Minibinder replacements against a PhnB-like protein

The target was a bacterial PhnB-like domain-containing protein.

Target sequence: MSLSTTTHLNFPGTAREALTYYQSVFGGDVQITTYGELGMPPEAPDAGKVVFARLESDNGFRVMAYDIPGRDEPFTGTAGRQNGMTTTDQPFFLSVRAESLDEATEYWDRLSDGATIVEPLAASAWSAGFGMLTDRFGVTWSIDVATS

Starting binder sequence: DEYDFFLRRAAPILVNYAGMTLKEAVELVKRLNEKPHPLAKRVLKYALEYYEENGGSIEELIRKSGDPSIPEIIREALQ

Folding the sequences together gives this model.
Amino acid sequence: MSLSTTTHLNFPGTAREALTYYQSVFGGDVQITTYGELGMPPEAPDAGKVVFARLESDNGFRVMAYDIPGRDEPFTGTAGRQNGMTTTDQPFFLSVRAESLDEATEYWDRLSDGATIVEPLAASAWSAGFGMLTDRFGVTWSIDVATS
Amino acid sequence: DEYDFFLRRAAPILVNYAGMTLKEAVELVKRLNEKPHPLAKRVLKYALEYYEENGGSIEELIRKSGDPSIPEIIREALQ
């Protein structure tokens, strides 16, 4: 039995930068194929753009990505929290569950560089740790601590 | 496989950048065939299909390229 699922992220020319960044946060192996590697001349504006990329680790963390052809406009993300509820115009965000607050804090500190904080990472009476942010590429993440 | 989806979307981009004249198509075929990346040869099939769907003639490309390597390159890509 081998059903699996993988998120595909769309970027406006920043897929290499984004996946390299996520690799520095979560580990894993990144594979990137560009238009230039497939034969586009190196002086072409899209030669460095990503046709297909994958970040995959042995621990099961994996994402795929590409650069949307013809798009250069950054994604800003539109997630927030109000009265304890998440507000967003996106039908998804990525969730990461760590085994401890110390581990969650390590991911959080690395992922928060240039990010917009939606909910600061903190323990509470109801959770050993929860935080939410939109990273500098416009991808929204939640990080929480597993309950044992 | 997972590459097929992305290569099919890349092929129009490669063709549209190169252009649709006979000379431009010959240059594209040679560039894609010369790249060492294994997916470059694979995407050539989809590029030729897009070229033909959009008014190009693979038959003329084979017949009138002026380069004796072009017919074999195309034949191998379309297998």

Every structure and effect described here was predicted by computer, not measured.

1. The first trial made the replacements F6Y and R9N in helix 1 of the starting binder. Phe6 had rested against the target's His8, Phe52 and Tyr66, and Arg9 had touched and hydrogen-bonded to that same tyrosine. The predicted effect was positive, and the variant became the current lead. Tyr6 kept the old contacts, added target Val51 and Met64, and hydrogen-bonded to His8, while Asn9 only grazed Tyr66. Tyrosine probably suited this largely hydrophobic patch by supplying both a ring and a hydroxyl for the histidine, though neither replacement was tested alone.

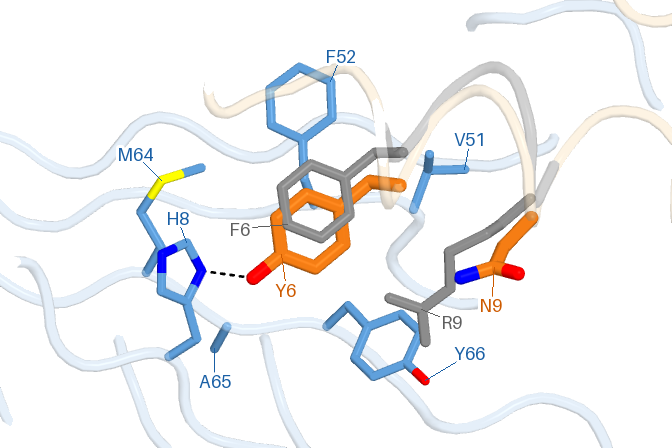
F6Y and R9N with target His8, Val51, Phe52, Met64 and Tyr66; old side chains are gray, new ones orange and target residues blue. Each close-up shows one of several predicted models, with close polar atoms joined by dashes; only those that persist from model to model count as bonds in the text.

2. E2A and F5Y changed binder Glu2, which formed a salt bridge with target Arg54 and touched Met64, and binder Phe5, which leaned on target Tyr66. The pair ranked lower than the current lead. Tyr5 gained a hydrogen bond to Tyr66, but Ala2 merely brushed target His8. Losing the charge pair may have outweighed the new bond.

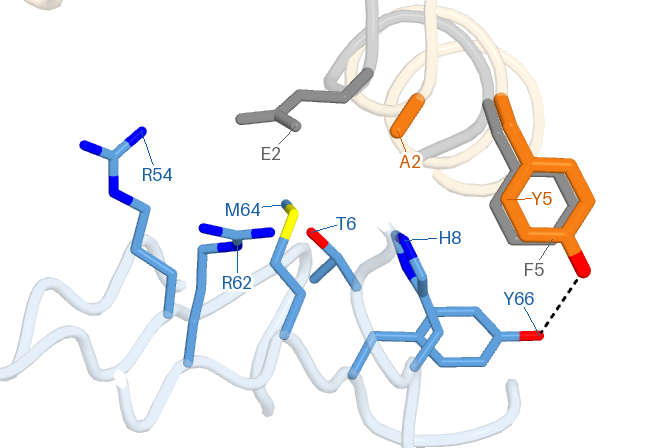
E2A and F5Y with target His8, Arg54, Arg62, Met64 and Tyr66.

3. L14F was combined with K35S. Binder Leu14 had contacted target Tyr35 and Met40, and Lys35, in a binder loop, had lain against target Glu37 and Gly39. This design ranked far higher, and both replacements passed into the current lead. Phe14 reached target Leu38 and Gly39 as well as the earlier partners, and Ser35 hydrogen-bonded to the Leu38 backbone. The broader ring plausibly covered more hydrophobic surface while the short serine fitted close to the main chain; either or both could explain the gain.

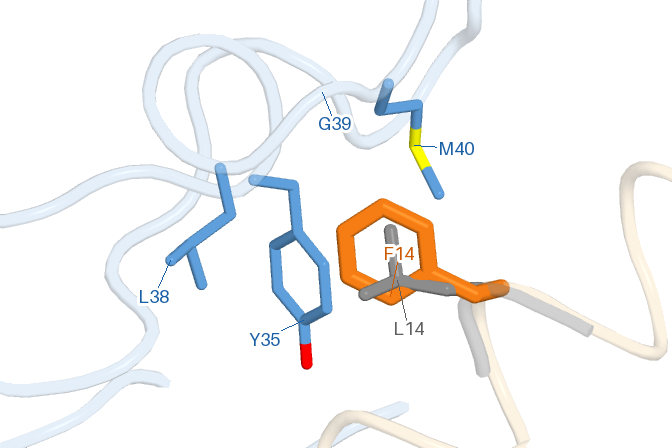
L14F with target Tyr35, Leu38, Gly39 and Met40.

4. A10L and S35N replaced binder Ala10, which sat against target Tyr35 and Val51, and Ser35, the partner of the target's Leu38 backbone. The predicted effect was strongly negative. Leu10 and Asn35 both touched target Leu38, and the hydrogen bond moved to the Glu37 backbone. Binder Tyr6 lost target Val51, and binder Phe14 lost target Tyr35, suggesting that the larger side chain at position 10 crowded its neighbours away from the surface.

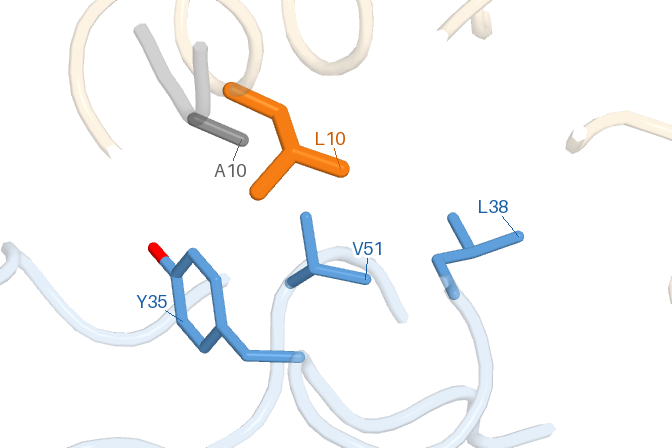
A10L with target Tyr35, Leu38 and Val51.

5. This trial paired E2K with L39T. In the current lead, Glu2 formed salt bridges with target Arg54 and Arg62, and Leu39 in helix 3 touched target Phe52. The variant was expected to be a much weaker binder. Thr39 still reached Phe52, but Lys2 placed a positive charge near Arg54. Turning attraction into repulsion was a likely cause, although the smaller, more polar threonine may also have contributed.

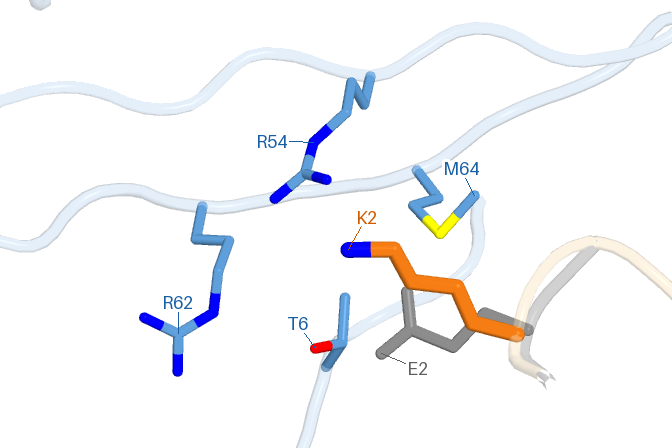
E2K with target Thr6, Arg54, Arg62 and Met64.

6. F5Y and A10V both fell in binder helix 1, where Phe5 met target Tyr66 and Ala10 met target Tyr35 and Val51. The design ranked far below the current lead. Tyr5 had no stable contact, and Val10 touched target Val51 and Tyr66 but not Tyr35. Binder Tyr3 also switched its hydrogen bond from target Arg54 to Gln31. As in trial 4, extra bulk at position 10 may have disturbed how the helix sat.

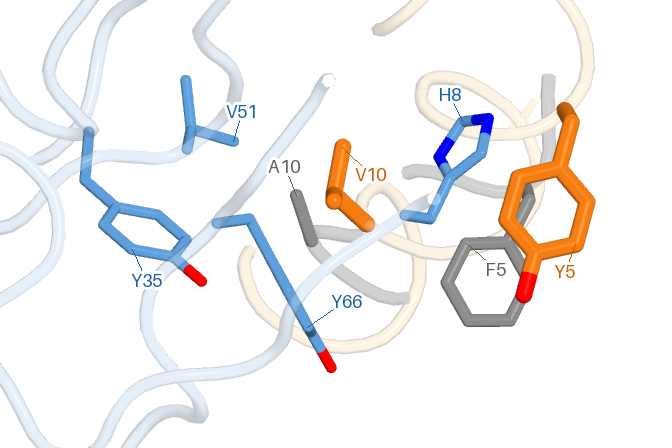
A10V and F5Y with target His8, Tyr35, Val51 and Tyr66.

7. A10F came with F14M. Binder Ala10 had faced target Tyr35 and Val51, while binder Phe14 had covered target Tyr35, Leu38, Gly39 and Met40. A large negative effect was predicted. The binder could not be placed reliably on the target, so no new contacts could be read. A ring at position 10 may simply have been too big, but the loss of the ring at 14 could also have mattered.

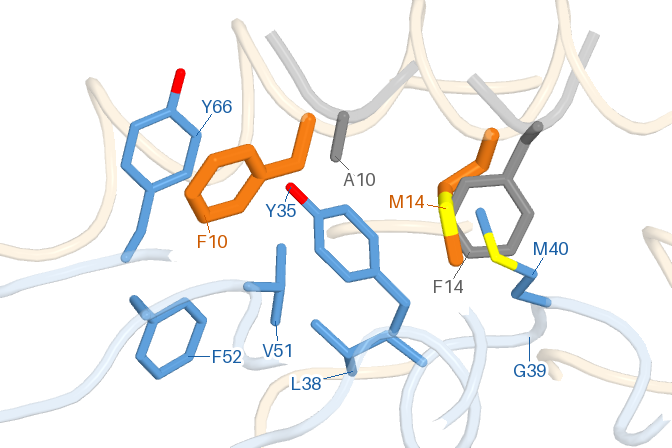
A10F and F14M with target Tyr35, Leu38, Met40, Val51, Phe52 and Tyr66.

8. F5Y was next tried with L32A. Binder Phe5 lay against target Tyr66, whereas Leu32 in helix 2 hardly reached target Leu38. The result ranked lower. Both new residues made only marginal contact, and binder Ser35 lost its bond to the Leu38 backbone. Shortening Leu32 might have loosened support for the nearby binder loop, though F5Y could equally have been responsible.

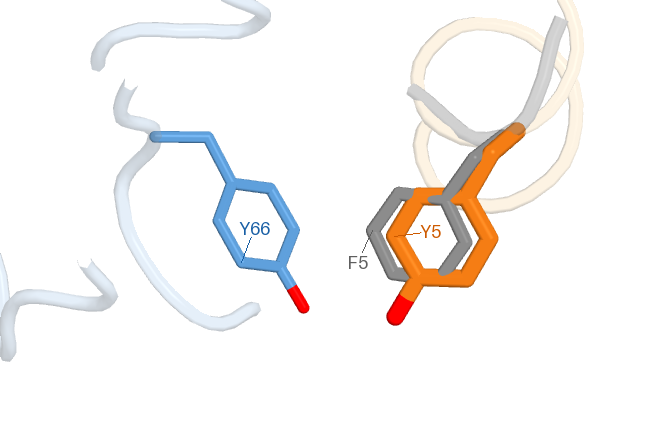
F5Y with target Tyr66.

9. R31L and S35L put leucines in place of binder Arg31, which touched target Pro41 from helix 2, and Ser35, which bonded to the target's Leu38 backbone. The predicted effect was negative and large. Leu31 spread over target Gly39, Met40 and Pro41, but Leu35 only skimmed Gly36 and Gly39. Leucine's side chain cannot hydrogen-bond, so it may have been a poor match for the exposed backbone along this stretch of the target.

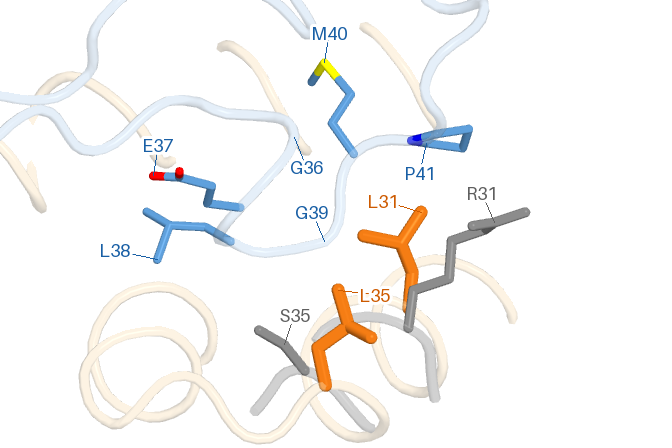
R31L and S35L with the target segment from Gly36 to Pro41.

10. Y6R and R31Q were made together. Binder Tyr6 had hydrogen-bonded to target His8 amid Val51, Phe52, Met64, Ala65 and Tyr66, and binder Arg31 had touched target Pro41. Much weaker binding was predicted. Gln31 retained Pro41, but Arg6 kept only Phe52 and Tyr66. A flexible, charged side chain probably could not fill the hydrophobic site as the ring had.

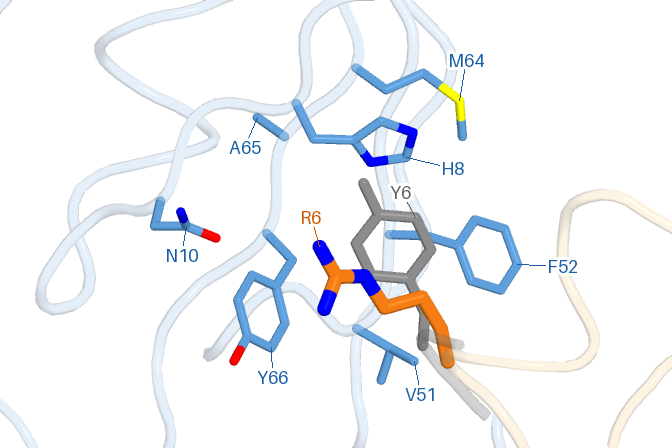
Y6R with target His8, Val51, Phe52, Met64, Ala65 and Tyr66.

11. E2W and H37Y altered two binder loop residues: Glu2, paired with target Arg54 and Arg62, and His37, which hydrogen-bonded to target Thr33 and touched Leu38. This variant ranked below the current lead. Trp2 rested only on target Met64, and Tyr37 only on Leu38. The larger rings apparently offered too little to make up for the lost polar interactions.

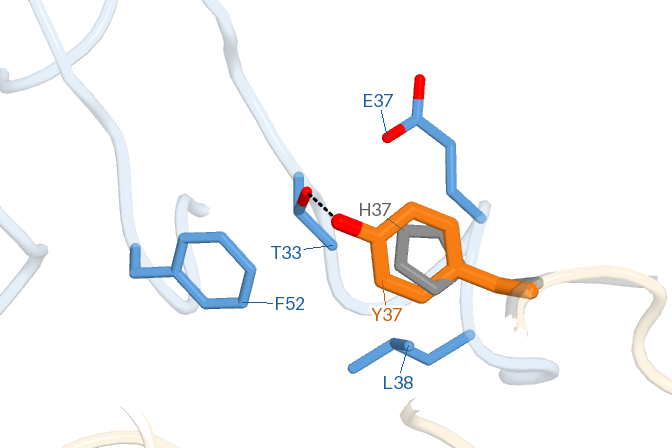
H37Y with target Thr33, Glu37, Leu38 and Phe52.

12. Y3L was tested with S35N. Binder Tyr3 had touched target Phe52 and Met64 and hydrogen-bonded to Arg54, while Ser35 had bonded to the target's Leu38 backbone. The ranking was essentially unchanged, and the current lead was kept. Leu3 still met Phe52, and Asn35 bonded to the backbone of target Glu37. The hydrogen bond from position 3 thus seemed dispensable. Because asparagine was tolerated here, A10L looked the likelier cause of the drop in trial 4.

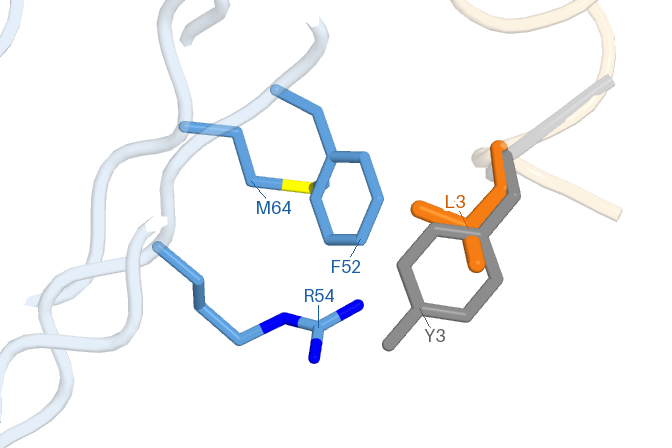
Y3L with target Phe52, Arg54 and Met64.

13. Y17W and H37T replaced binder Tyr17, which lay on the target loop at Pro41, Ala44 and Pro45, and binder His37, which met target Thr33 and Leu38. The predicted effect was negative. Trp17 exchanged Pro45 for Met40, and Thr37 left Thr33 to hydrogen-bond with the backbone of target Glu37. These shifts did not clearly explain the decline.

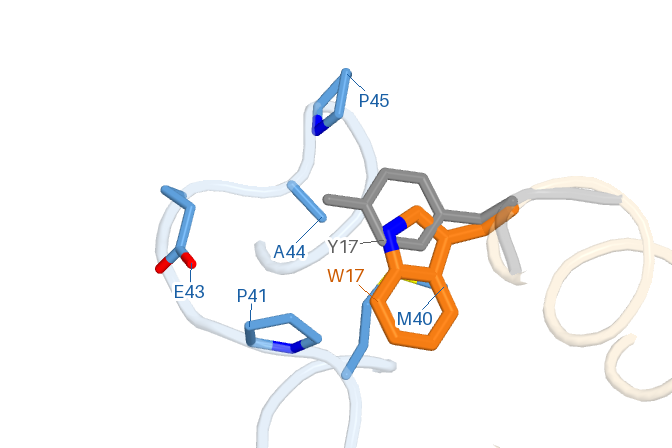
Y17W with target Met40, Pro41, Glu43, Ala44 and Pro45.

14. Y3W accompanied L32E. Binder Tyr3 had contacted target Phe52, Arg54 and Met64, and binder Leu32 had just grazed target Leu38. The design ranked far lower. Its predicted placement was too uncertain for contacts to be assigned. Tryptophan may have been too bulky, or a charge at position 32 may have upset the binder's own packing.

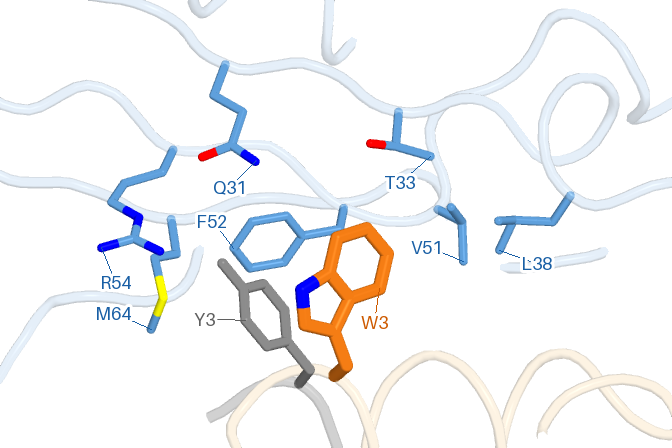
Y3W with target Gln31, Thr33, Phe52, Arg54 and Met64.

15. R31K and A40L changed binder Arg31, beside target Pro41, and Ala40 in binder helix 3, which scarcely touched target Leu38. The pair was expected to give a far weaker binder. Lys31 moved to target Gly39, Leu40 found no lasting partner, and binder Ser35 and Val43 both lost their hold on Leu38. The added bulk at 40 might have shifted this part of the binder, though a need for arginine at 31 was also possible.

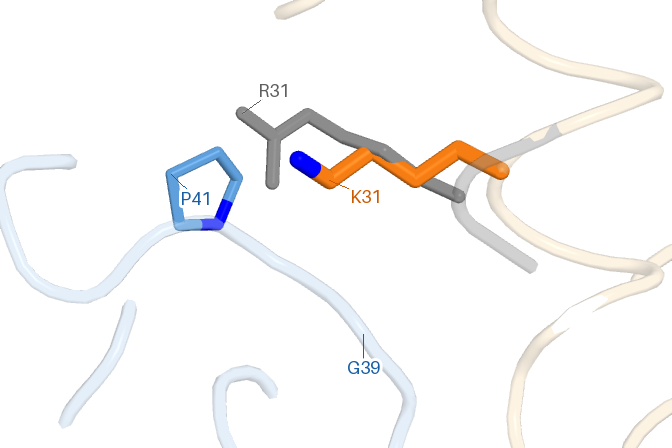
R31K with target Gly39 and Pro41.

16. I13V and N16K both lay in binder helix 1. Ile13 had touched target Tyr35, Asp46 and Pro69, and Asn16 had made no consistent contact. The variant ranked higher and became the current lead. Val13 kept the same partners and Lys16 stayed clear of the target, so the contacts offered little explanation. A better fit of the smaller valine, or distant attraction between lysine and the acidic target, was conceivable.

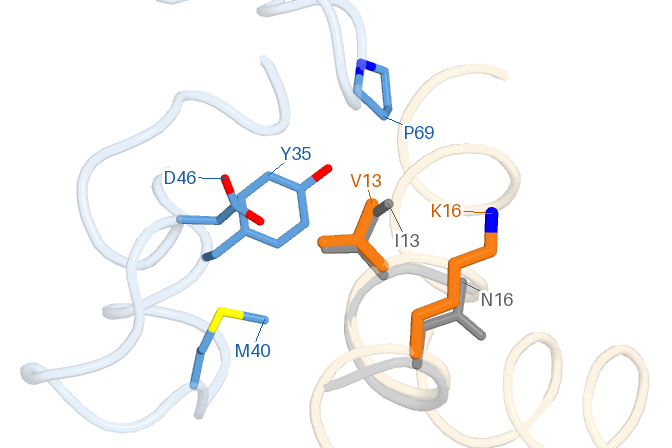
I13V and N16K with target Tyr35, Met40, Asp46 and Pro69.

17. Y6F and F14L restored two starting residues. Binder Tyr6 had bonded to target His8 within its hydrophobic site, and binder Phe14 had touched target Tyr35, Leu38 and Met40. The predicted effect was sharply negative. Phe6 kept most of the packing but lost the His8 bond and Ala65, while Leu14 fell short of Leu38. This supported the reading of trials 1 and 3, without separating the value of the hydroxyl at 6 from that of the ring at 14.

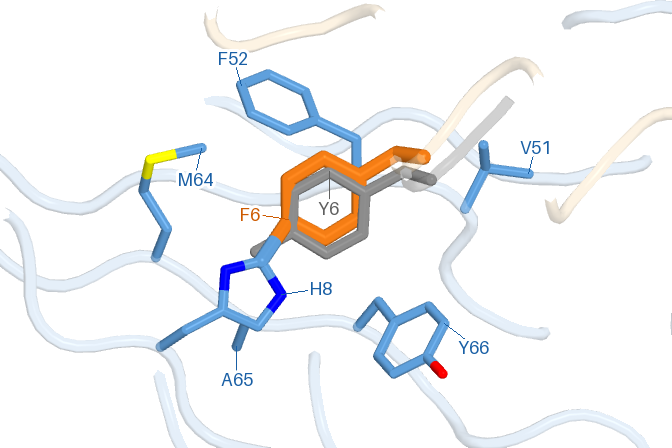
Y6F with target His8, Val51, Phe52, Met64, Ala65 and Tyr66.

18. Y3V and F5M replaced binder Tyr3, which touched target Phe52 and bonded to Arg54, and binder Phe5, which rested on target Tyr66. The design ranked about level with the current lead and was not adopted. Val3 maintained the Phe52 contact, while Met5 had no settled partner. Neither aromatic ring appeared essential, so lost packing at position 5 was unlikely by itself to explain the earlier F5Y results.

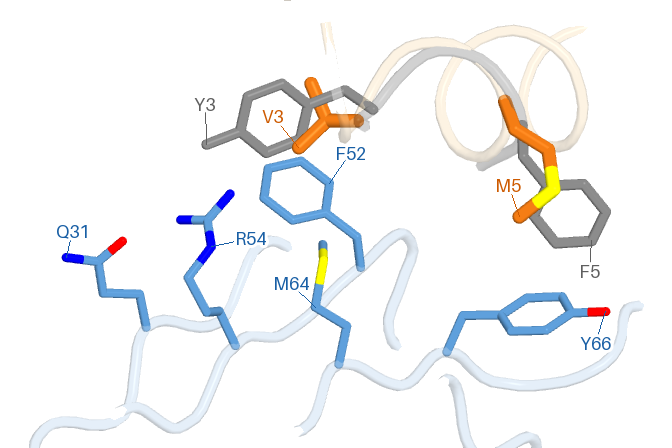
Y3V and F5M with target Gln31, Phe52, Arg54, Met64 and Tyr66.

The best design overall came from trial 16 and carried F6Y, R9N, I13V, L14F, N16K and K35S. It ranked far higher than the starting binder, and its interface was predicted with confidence.

Final binder sequence: DEYDFYLRNAAPVFVKYAGMTLKEAVELVKRLNESPHPLAKRVLKYALEYYEENGGSIEELIRKSGDPSIPEIIREALQ

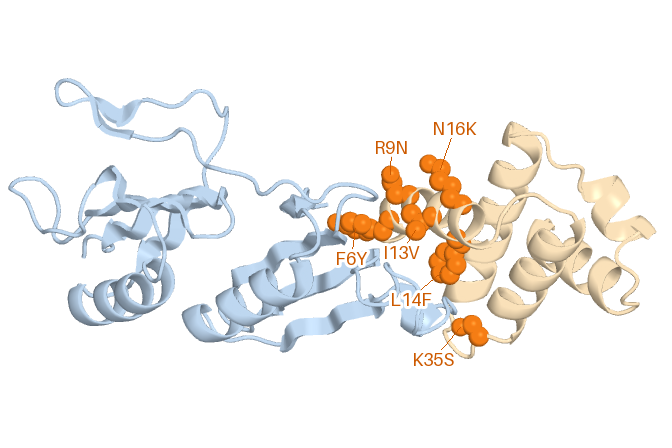
The final complex, with the target pale blue, the binder pale orange and side chains that differ from the start as orange spheres.

Since replacements always came in pairs, preferences at single positions remained inferences. The predictions favored an interface carried mainly by binder helix 1, with tyrosine at 6 to bond to target His8 and fill the site around Val51, Phe52, Met64 and Tyr66, and phenylalanine at 14 to cover target Tyr35, Leu38 and Met40. Between these rings they favored a small alanine at 10. Binder Val13 and Tyr17 extended the contact onto the target's loops.

Around this core, the predictions favored an acidic residue at binder position 2 facing target Arg54, and a short hydrogen-bonding side chain at 35 for the target backbone at Glu37 or Leu38. Binder Arg31 and His37 were best retained, near target Pro41 and Thr33 respectively. Position 3 accepted tyrosine, leucine or valine against target Phe52, and position 5 accepted methionine.

Designs ranked lower when they enlarged position 10, removed or reversed the charge at 2, gave up Tyr6 or Phe14, or put leucine at 35. Tryptophan at 3 or 17, tyrosine at 5, and changes to binder Leu32 or Ala40 also appeared only in lower-ranking designs, even though those last two residues hardly met the target.